# Interface variants of a minibinder against RstB2

## The starting design

The starting design was a 94-residue minibinder modelled against the RstB2 protein, which it met through its first helix and loops near its N-terminus.

Target sequence: MPLTVVVIGCEHSQGLSKKDDKPYNFAQVNYLAPNKGWSSDKGACQAVGLDKKQIAMSPNPSLVSVFKGLEDEFPLLCELSLDADPENPARNIVVDIKPVEA

Starting binder sequence: DPNLSRMVRRTRGLLLDIRADAKKKVMNITIKPQGDTKVTDKEKGRIALLAKAIVGLFLESLGLELVSSTAKFEKISDKEFKATLTFEKRPINQ

Predicted complex (target, then binder):
């Protein structure tokens, strides 16, 4: 099921963990959301404006290249396609992006 | 004032200065092409779509939802355009 959001970019992180030299390879999409603040029995945050949020993204090099090709167009209203993460099927990750055309 | 919002962004060779007023129900966008960039009809459509999405997010942060909007474009000069988005709003369900 697609997700329609204003995308501002993505991040792709890969390398070896300093703790145990295990390889890591993950990515995320950055998008705009309303900043709604929060409230609890111990305090509150009144918020105004927009918030930056992240959603997990396939680190597939082809998908990362699509985001790179769009870098001069962000912020951009886009449809994000989600599918099960093959590394962790309990979660959905972004596997495709396309701009919403006028 | 929480009813006012300003955002300055660069996209596709355009510098956008976006100013929204939720109380007056208007968003004004100053559009300044950089270098040889042109503001085509396609680009105007993209700007209107982005403006509508941003207004929706801004209104949602105030507990409101966007009901309708209308965009109007005006050429000020070869180096400056103005887009005006007028909109209607209502409280989010309850």
């Amino acid at each position: 099921m697609p997700l329609t959001v204003v995308v501002i970019g993505c991040e792709h992180s890969q390398g070896l963990s300093k703790k145990d030299d295990k390889p890591y390879n993950f990515a995320q999409v950055n998008y705009l959301a309303p900043n709604k603040g929060w409230s609890s029995d111990k305090g509150a945050c009144q918020a105004v404006g927009l918030d930056k949020k992240q959603i997990a993204m396939s680190p597939n090099p082809s998908l990362v290249s699509v985001f790179k090709g769009l870098e001069d167009e962000f912020p951009l209203l886009c449809e994000l396609s989600l599918d099960a993460d093959p590394e962790n099927p309990a979660r959905n990750i972004v596997v495709d992006i396309k701009p919403v055309e006028a | 004032d929480p009813n006012l919002s300003r955002m300055v962004r660069r996209t596709r060779g355009l510098l956008l200065d976006i100013r929204a007023d939720a109380k007056k129900k208007v968003m004004n966008i100053t559009i300044k092409p950089q270098g040889d960039t042109k503001v085509t009809d396609k680009e105007k459509g993209r700007i209107a779509l982005l403006a509508k999405a941003i207004v929706g997010l801004f209104l949602e942060s105030l507990g409101l939802e966007l009901v309708s909007s209308t965009a109007k474009f005006e050429k000020i000069s070869d180096k400056e355009f103005k887009a005006t988005l007028t909109f209607e709003k209502r409280p989010i369900n309850q």

Along the binder helix, L49 lay against target L77, V100 and A102, L50 against target P75, and A53 against target L77. Binder L57 covered target L32 and P34, while binder E60 and S61 also met P34. Salt bridges joined binder R46 to target E73 and binder E60 to target K36. In the binder loops, P2 touched target V48, R9 rested on target P75, and T11 and R12 hydrogen-bonded to the target backbone in the D72–E73 segment.

All structures and binding effects here were computed, and would need to be confirmed by experiment. Mutations refer to the binder, and each variant was compared with the baseline, the best design up to that point.

## The N-terminal segment and the strands

R10Q changed a loop arginine that only grazed target F74 and P75. Predicted binding was essentially unchanged, and the starting design remained the baseline. The glutamine was equally peripheral, suggesting that the charge here contributed little.

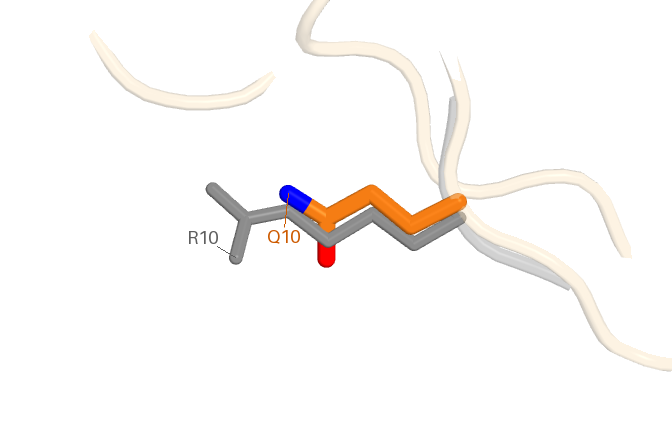
R10Q, with no target residue near enough to draw; close-ups show the old side chain in gray, the new one in orange and target residues in blue. In every panel, a dashed line is a polar contact in that particular model; the text counts only contacts that most of the models share.

S5L replaced a first-strand serine that had no consistent contact with the target. The variant ranked better and became the baseline. The leucine reached target L50, probably burying a nonpolar surface that serine was too short and polar to cover. Elsewhere, binder L49 lost its contact with target L77.

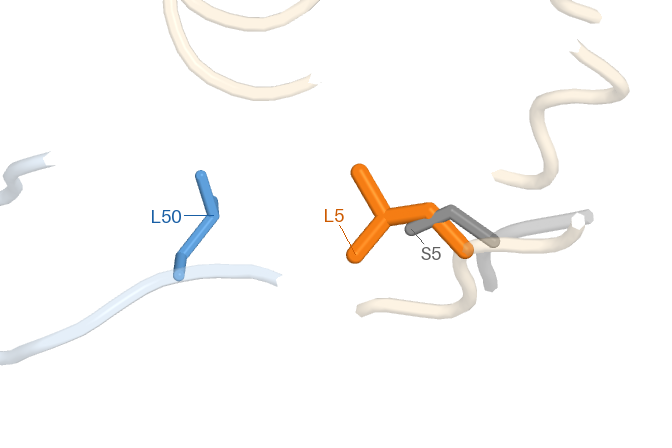
S5L beside target L50.

K25G/L64E altered the third and fourth strands at positions that did not engage the target. The calculation showed no clear preference, and the pair was not kept. Neither new residue reached the target, which may explain why such different chemistry was tolerated.

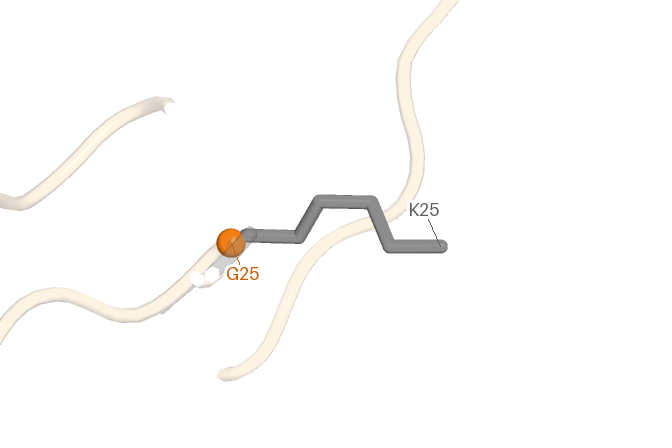
K25G, with no target residue within drawing distance.

## The helix face and its flanks

P2A/F58S replaced the loop proline resting on target V48 and a helix phenylalanine at the fringe of target L50. Predicted affinity decreased, so the baseline stood. The alanine no longer held V48, the serine stayed marginal to target L50, and binder L57 gained a contact with target V6. Lost proline packing could account for the result, as could poorer support of the helix without the aromatic ring.

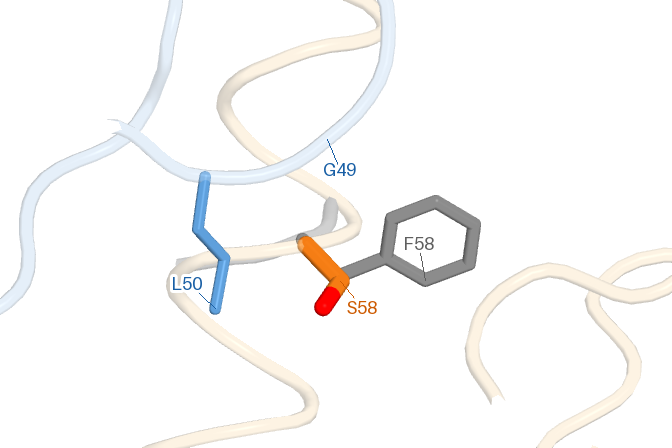
F58S with target G49 and L50.

E60D shortened the helix glutamate that lay against target P34 and K36 and paired with the lysine's charge. The variant ranked level with the baseline and was not adopted. Aspartate gave up the packing on K36 but kept the salt bridge and the P34 contact, so charge appeared to matter more than length.

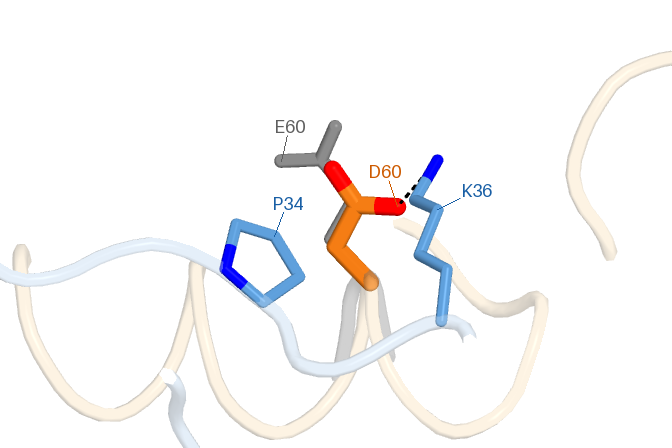
E60D with target P34 and K36.

In L49K/F58V, the original leucine contacted target V100 and A102, while the phenylalanine skimmed target L50. Predicted binding was much weaker, and both mutations were dropped. The lysine kept the leucine's partners and added packing and a backbone hydrogen bond at target E101, while the valine remained peripheral. Binder L57 gained target L50, but binder S61 lost a hydrogen bond that the baseline made to the backbone of target G49. A charge beside nonpolar residues, or reduced bulk at position 58, may have outweighed the added contacts.

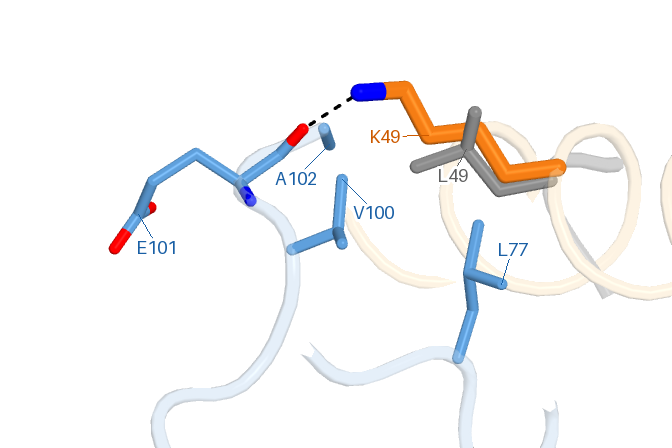
L49K among target L77, V100, E101 and A102.

L50E/E60M exchanged the binder leucine seated on target V6 and P75, together with the glutamate that met target P34 and K36. The calculation strongly disfavored this variant, and it was set aside. The binder could not be placed reliably, so no new contacts could be assigned. Burying a carboxylate on a hydrophobic patch and removing the salt bridge were both plausible causes.

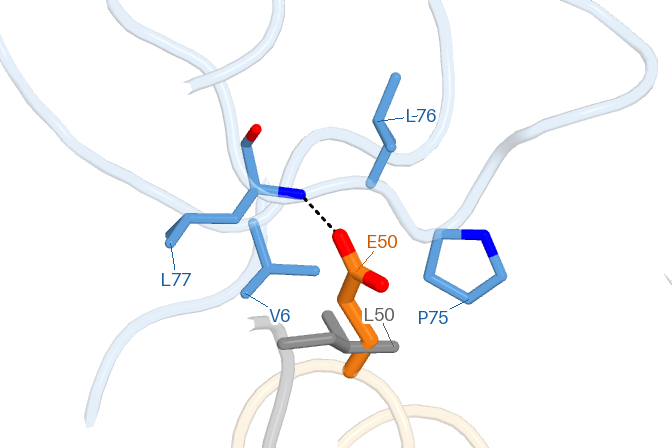
L50E with target V6, P75, L76 and L77.

A53R/L57P changed the middle of the helix, where alanine touched target L77 and leucine covered target L32, A33 and P34. It ranked far worse and was not retained. No dependable binding arrangement emerged. Proline lacks the amide hydrogen needed within a helix and could have distorted this one while removing the leucine's packing, although a contribution from the arginine was not excluded.

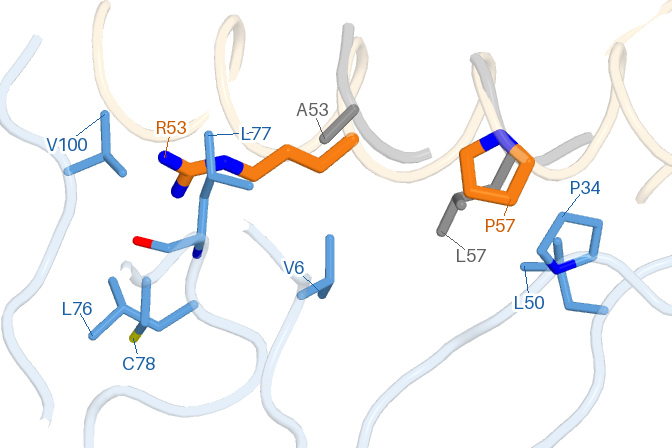
A53R/L57P superimposed on the baseline pose, with target V6, P34, L50, L76, L77, C78 and V100.

P2V/E60F substituted the proline on target V48 and the glutamate beside target P34 and K36. Predicted affinity fell sharply, leaving the baseline in place. The binder's position on the target was again uncertain. As with E60M, and unlike E60D, the acidic partner for K36 was gone, which pointed to the salt bridge. However, both neutral replacements came with another mutation, and P2A had also appeared in a disfavored variant.

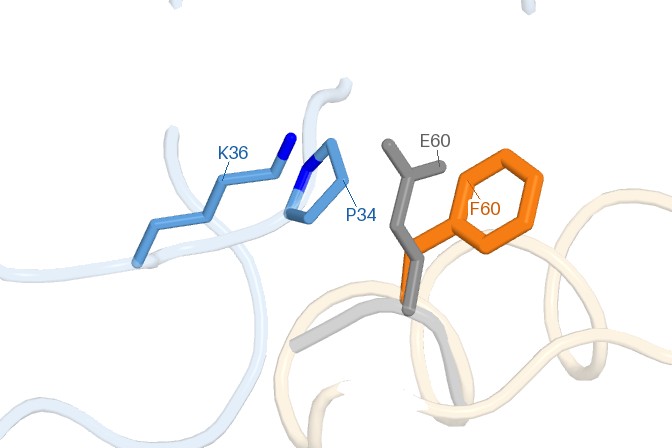
E60F overlaid on the baseline pose, with target P34 and K36.

## Outlying positions and the loop facing target D72–P75

T37A/S69A removed hydroxyl groups from a loop and the fourth strand, neither position being in steady contact with the target. The variant was predicted to bind more tightly and became the baseline. Neither alanine engaged the target, and binder S61 lost its hydrogen bond to target G49. The contacts did not explain the gain.

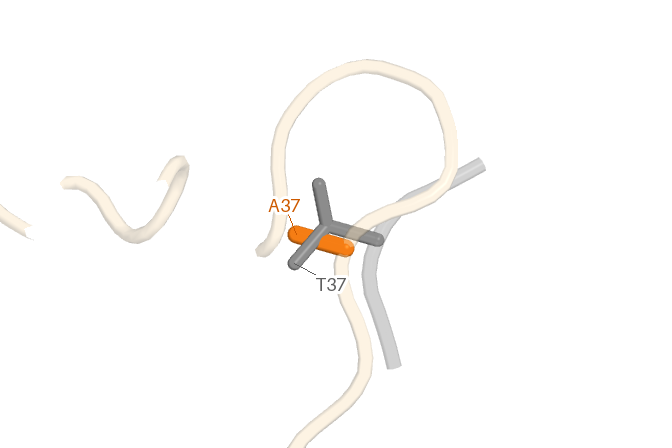
T37A, with no target residue close enough to show.

R9P/R10Q replaced adjacent loop arginines, the first lying on target P75 and the second just brushing target F74 and P75. Predicted affinity increased, and both mutations were carried forward. The new residues kept the same contacts. Because R10Q alone had been neutral in the starting design, proline was the likelier contributor, perhaps by stiffening the loop in a shape suited to the target.

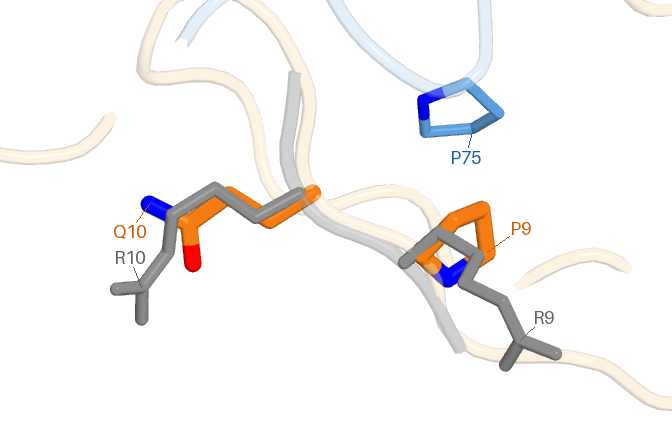
R9P/R10Q next to target P75.

T11N/A53Y changed the threonine hydrogen-bonded to the backbone of target E73 and the helix alanine on target L77. This variant was predicted to bind more weakly and was discarded. Asparagine bonded to the backbone of target E73 and P75 and lay along E73–P75, while tyrosine touched target T4 and L77. Binder L50, however, lost target P75. The rigid aromatic ring may have shifted the helix, but its effect was not separated from that of the asparagine.

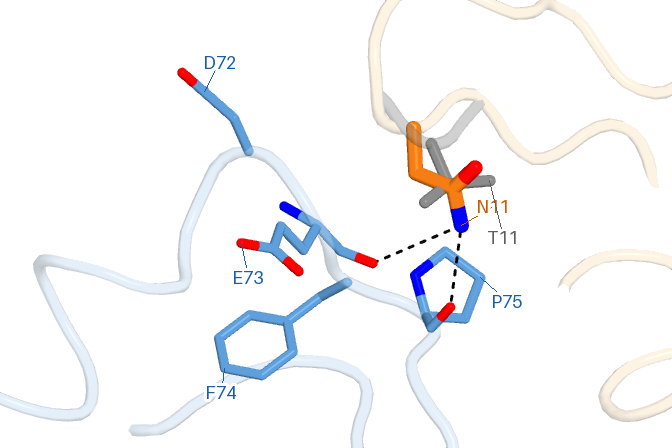
T11N with target D72, E73, F74 and P75.

T11K/R12K altered the same threonine and the neighboring arginine, which packed and formed a salt bridge with target E73 and shared a main-chain hydrogen bond with target D72. Predicted affinity hardly moved, and the baseline was retained. Both backbone bonds survived, with binder K11 lying along target E73–P75 and binder K12 against D72 and E73. The salt bridge at position 12 disappeared, but binder R46 formed one with target E101. Binder L49 traded target L77 for E101, and binder L57 gained target A33. These shifts may have balanced out around a preserved backbone attachment.

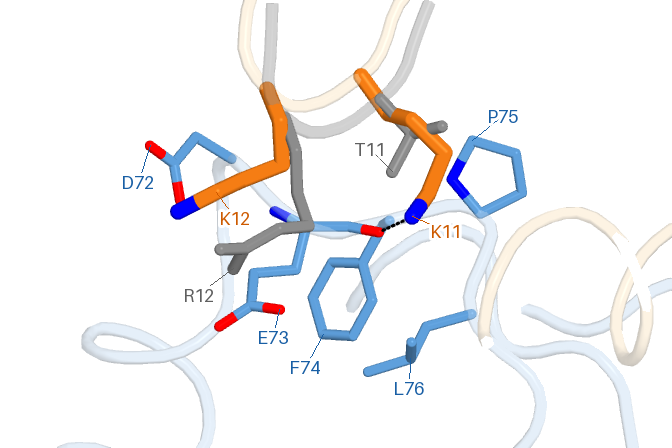
T11K/R12K with target D72, E73, F74, P75 and L76.

## The helix near target P34 and the supporting strands

A53R/S61Q enlarged two small helix residues, which touched target L77 and P34, respectively. The variant ranked about the same and was not taken forward. Arginine contacted target V6 and L77 and hydrogen-bonded to the backbone of target T4. Glutamine fitted against target P34, N35, V48 and G49, bonding to the backbone of N35, A47 and G49. Losses elsewhere possibly offset these gains: binder L49 left target L77 and V100, and binder E60 no longer packed against target K36.

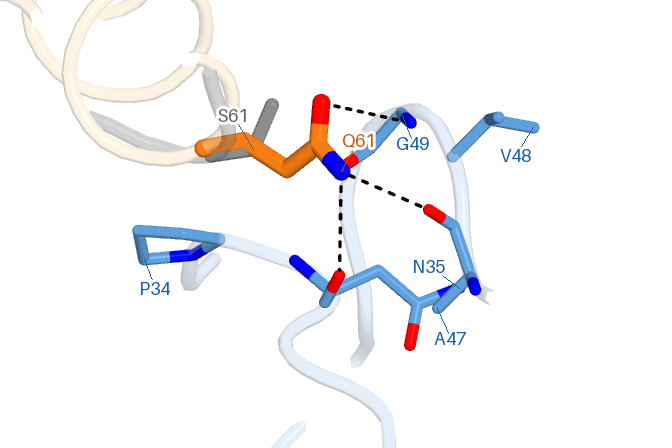
S61Q with target P34, N35, A47, V48 and G49.

K72T replaced a fourth-strand lysine that had no regular partner on the target. Predicted binding was similar, so the lysine stayed. Threonine likewise made no lasting contact, consistent with a position outside the interface.

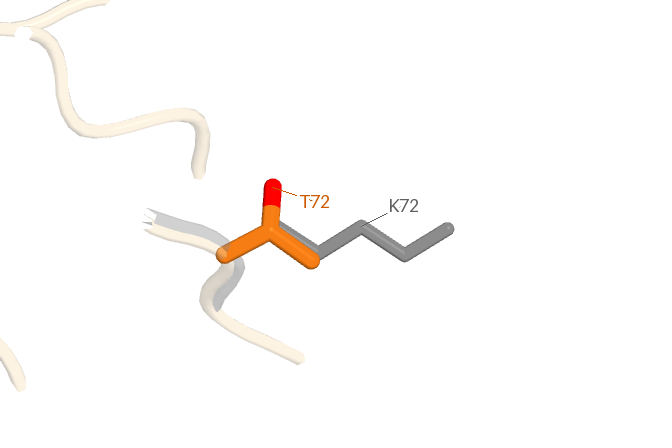
K72T, with no target residue near enough to appear.

I18M/S61Q changed a second-strand isoleucine that did not engage the target and the serine on target P34. The calculation favored the pair, which became the baseline. Methionine stayed out of the interface, whereas glutamine again nestled against target P34, N35, V48 and G49 and bonded to the backbone of N35, A47 and G49. Binder E60 lost its packing on target K36 but kept the salt bridge, and this time binder L49 held its contacts. The longer amide side chain plausibly helped by bridging two target loops, though an indirect effect of I18M could not be ruled out.

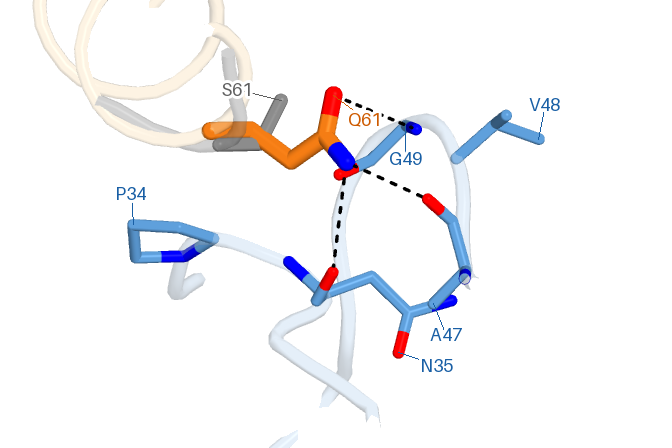
S61Q in the I18M/S61Q variant, with target P34, N35, A47, V48 and G49.

## The resulting interface

The best design overall carried S5L/R9P/R10Q/I18M/T37A/S61Q/S69A. It ranked far better than the starting design, and its interface was predicted with confidence.

Final binder sequence: DPNLLRMVPQTRGLLLDMRADAKKKVMNITIKPQGDAKVTDKEKGRIALLAKAIVGLFLEQLGLELVSATAKFEKISDKEFKATLTFEKRPINQ

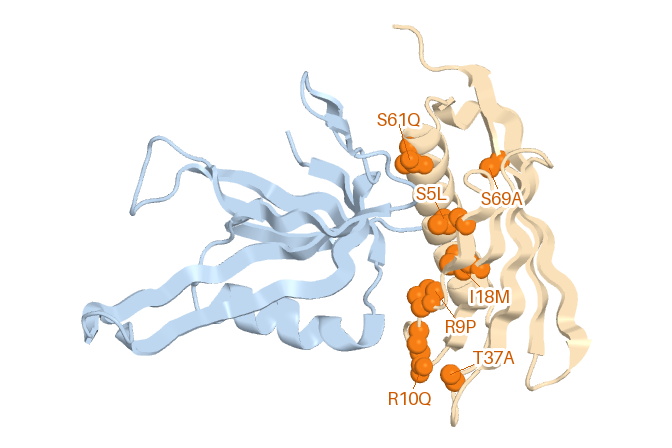
The whole final complex, with the target in pale blue, the binder in pale orange and side chains that differ from the start as orange spheres.

The predictions favored a nonpolar helix face, with binder L49, L50, A53 and L57 covering target V6, L32, P34, P75, L77 and V100, and a leucine at binder position 5 reaching target L50. Polar contacts flanked this face: an acidic residue at binder position 60 for target K36, a glutamine at 61 for the backbone of target N35, A47 and G49, and binder residues 11 and 12 for the backbone of target D72 and E73. Proline at binder position 9 appeared to suit the loop over target P75.

The changes to avoid were charge at binder position 49 or 50, proline at 57, loss of the acid at 60, replacement of P2 or F58, and the T11N/A53Y combination. Each was seen only in a double mutant, so individual effects remained inferences. Added contacts did not improve predicted binding in the variants where they came with lost hydrophobic packing at binder L50, or at both of binder L49's partners, target L77 and V100.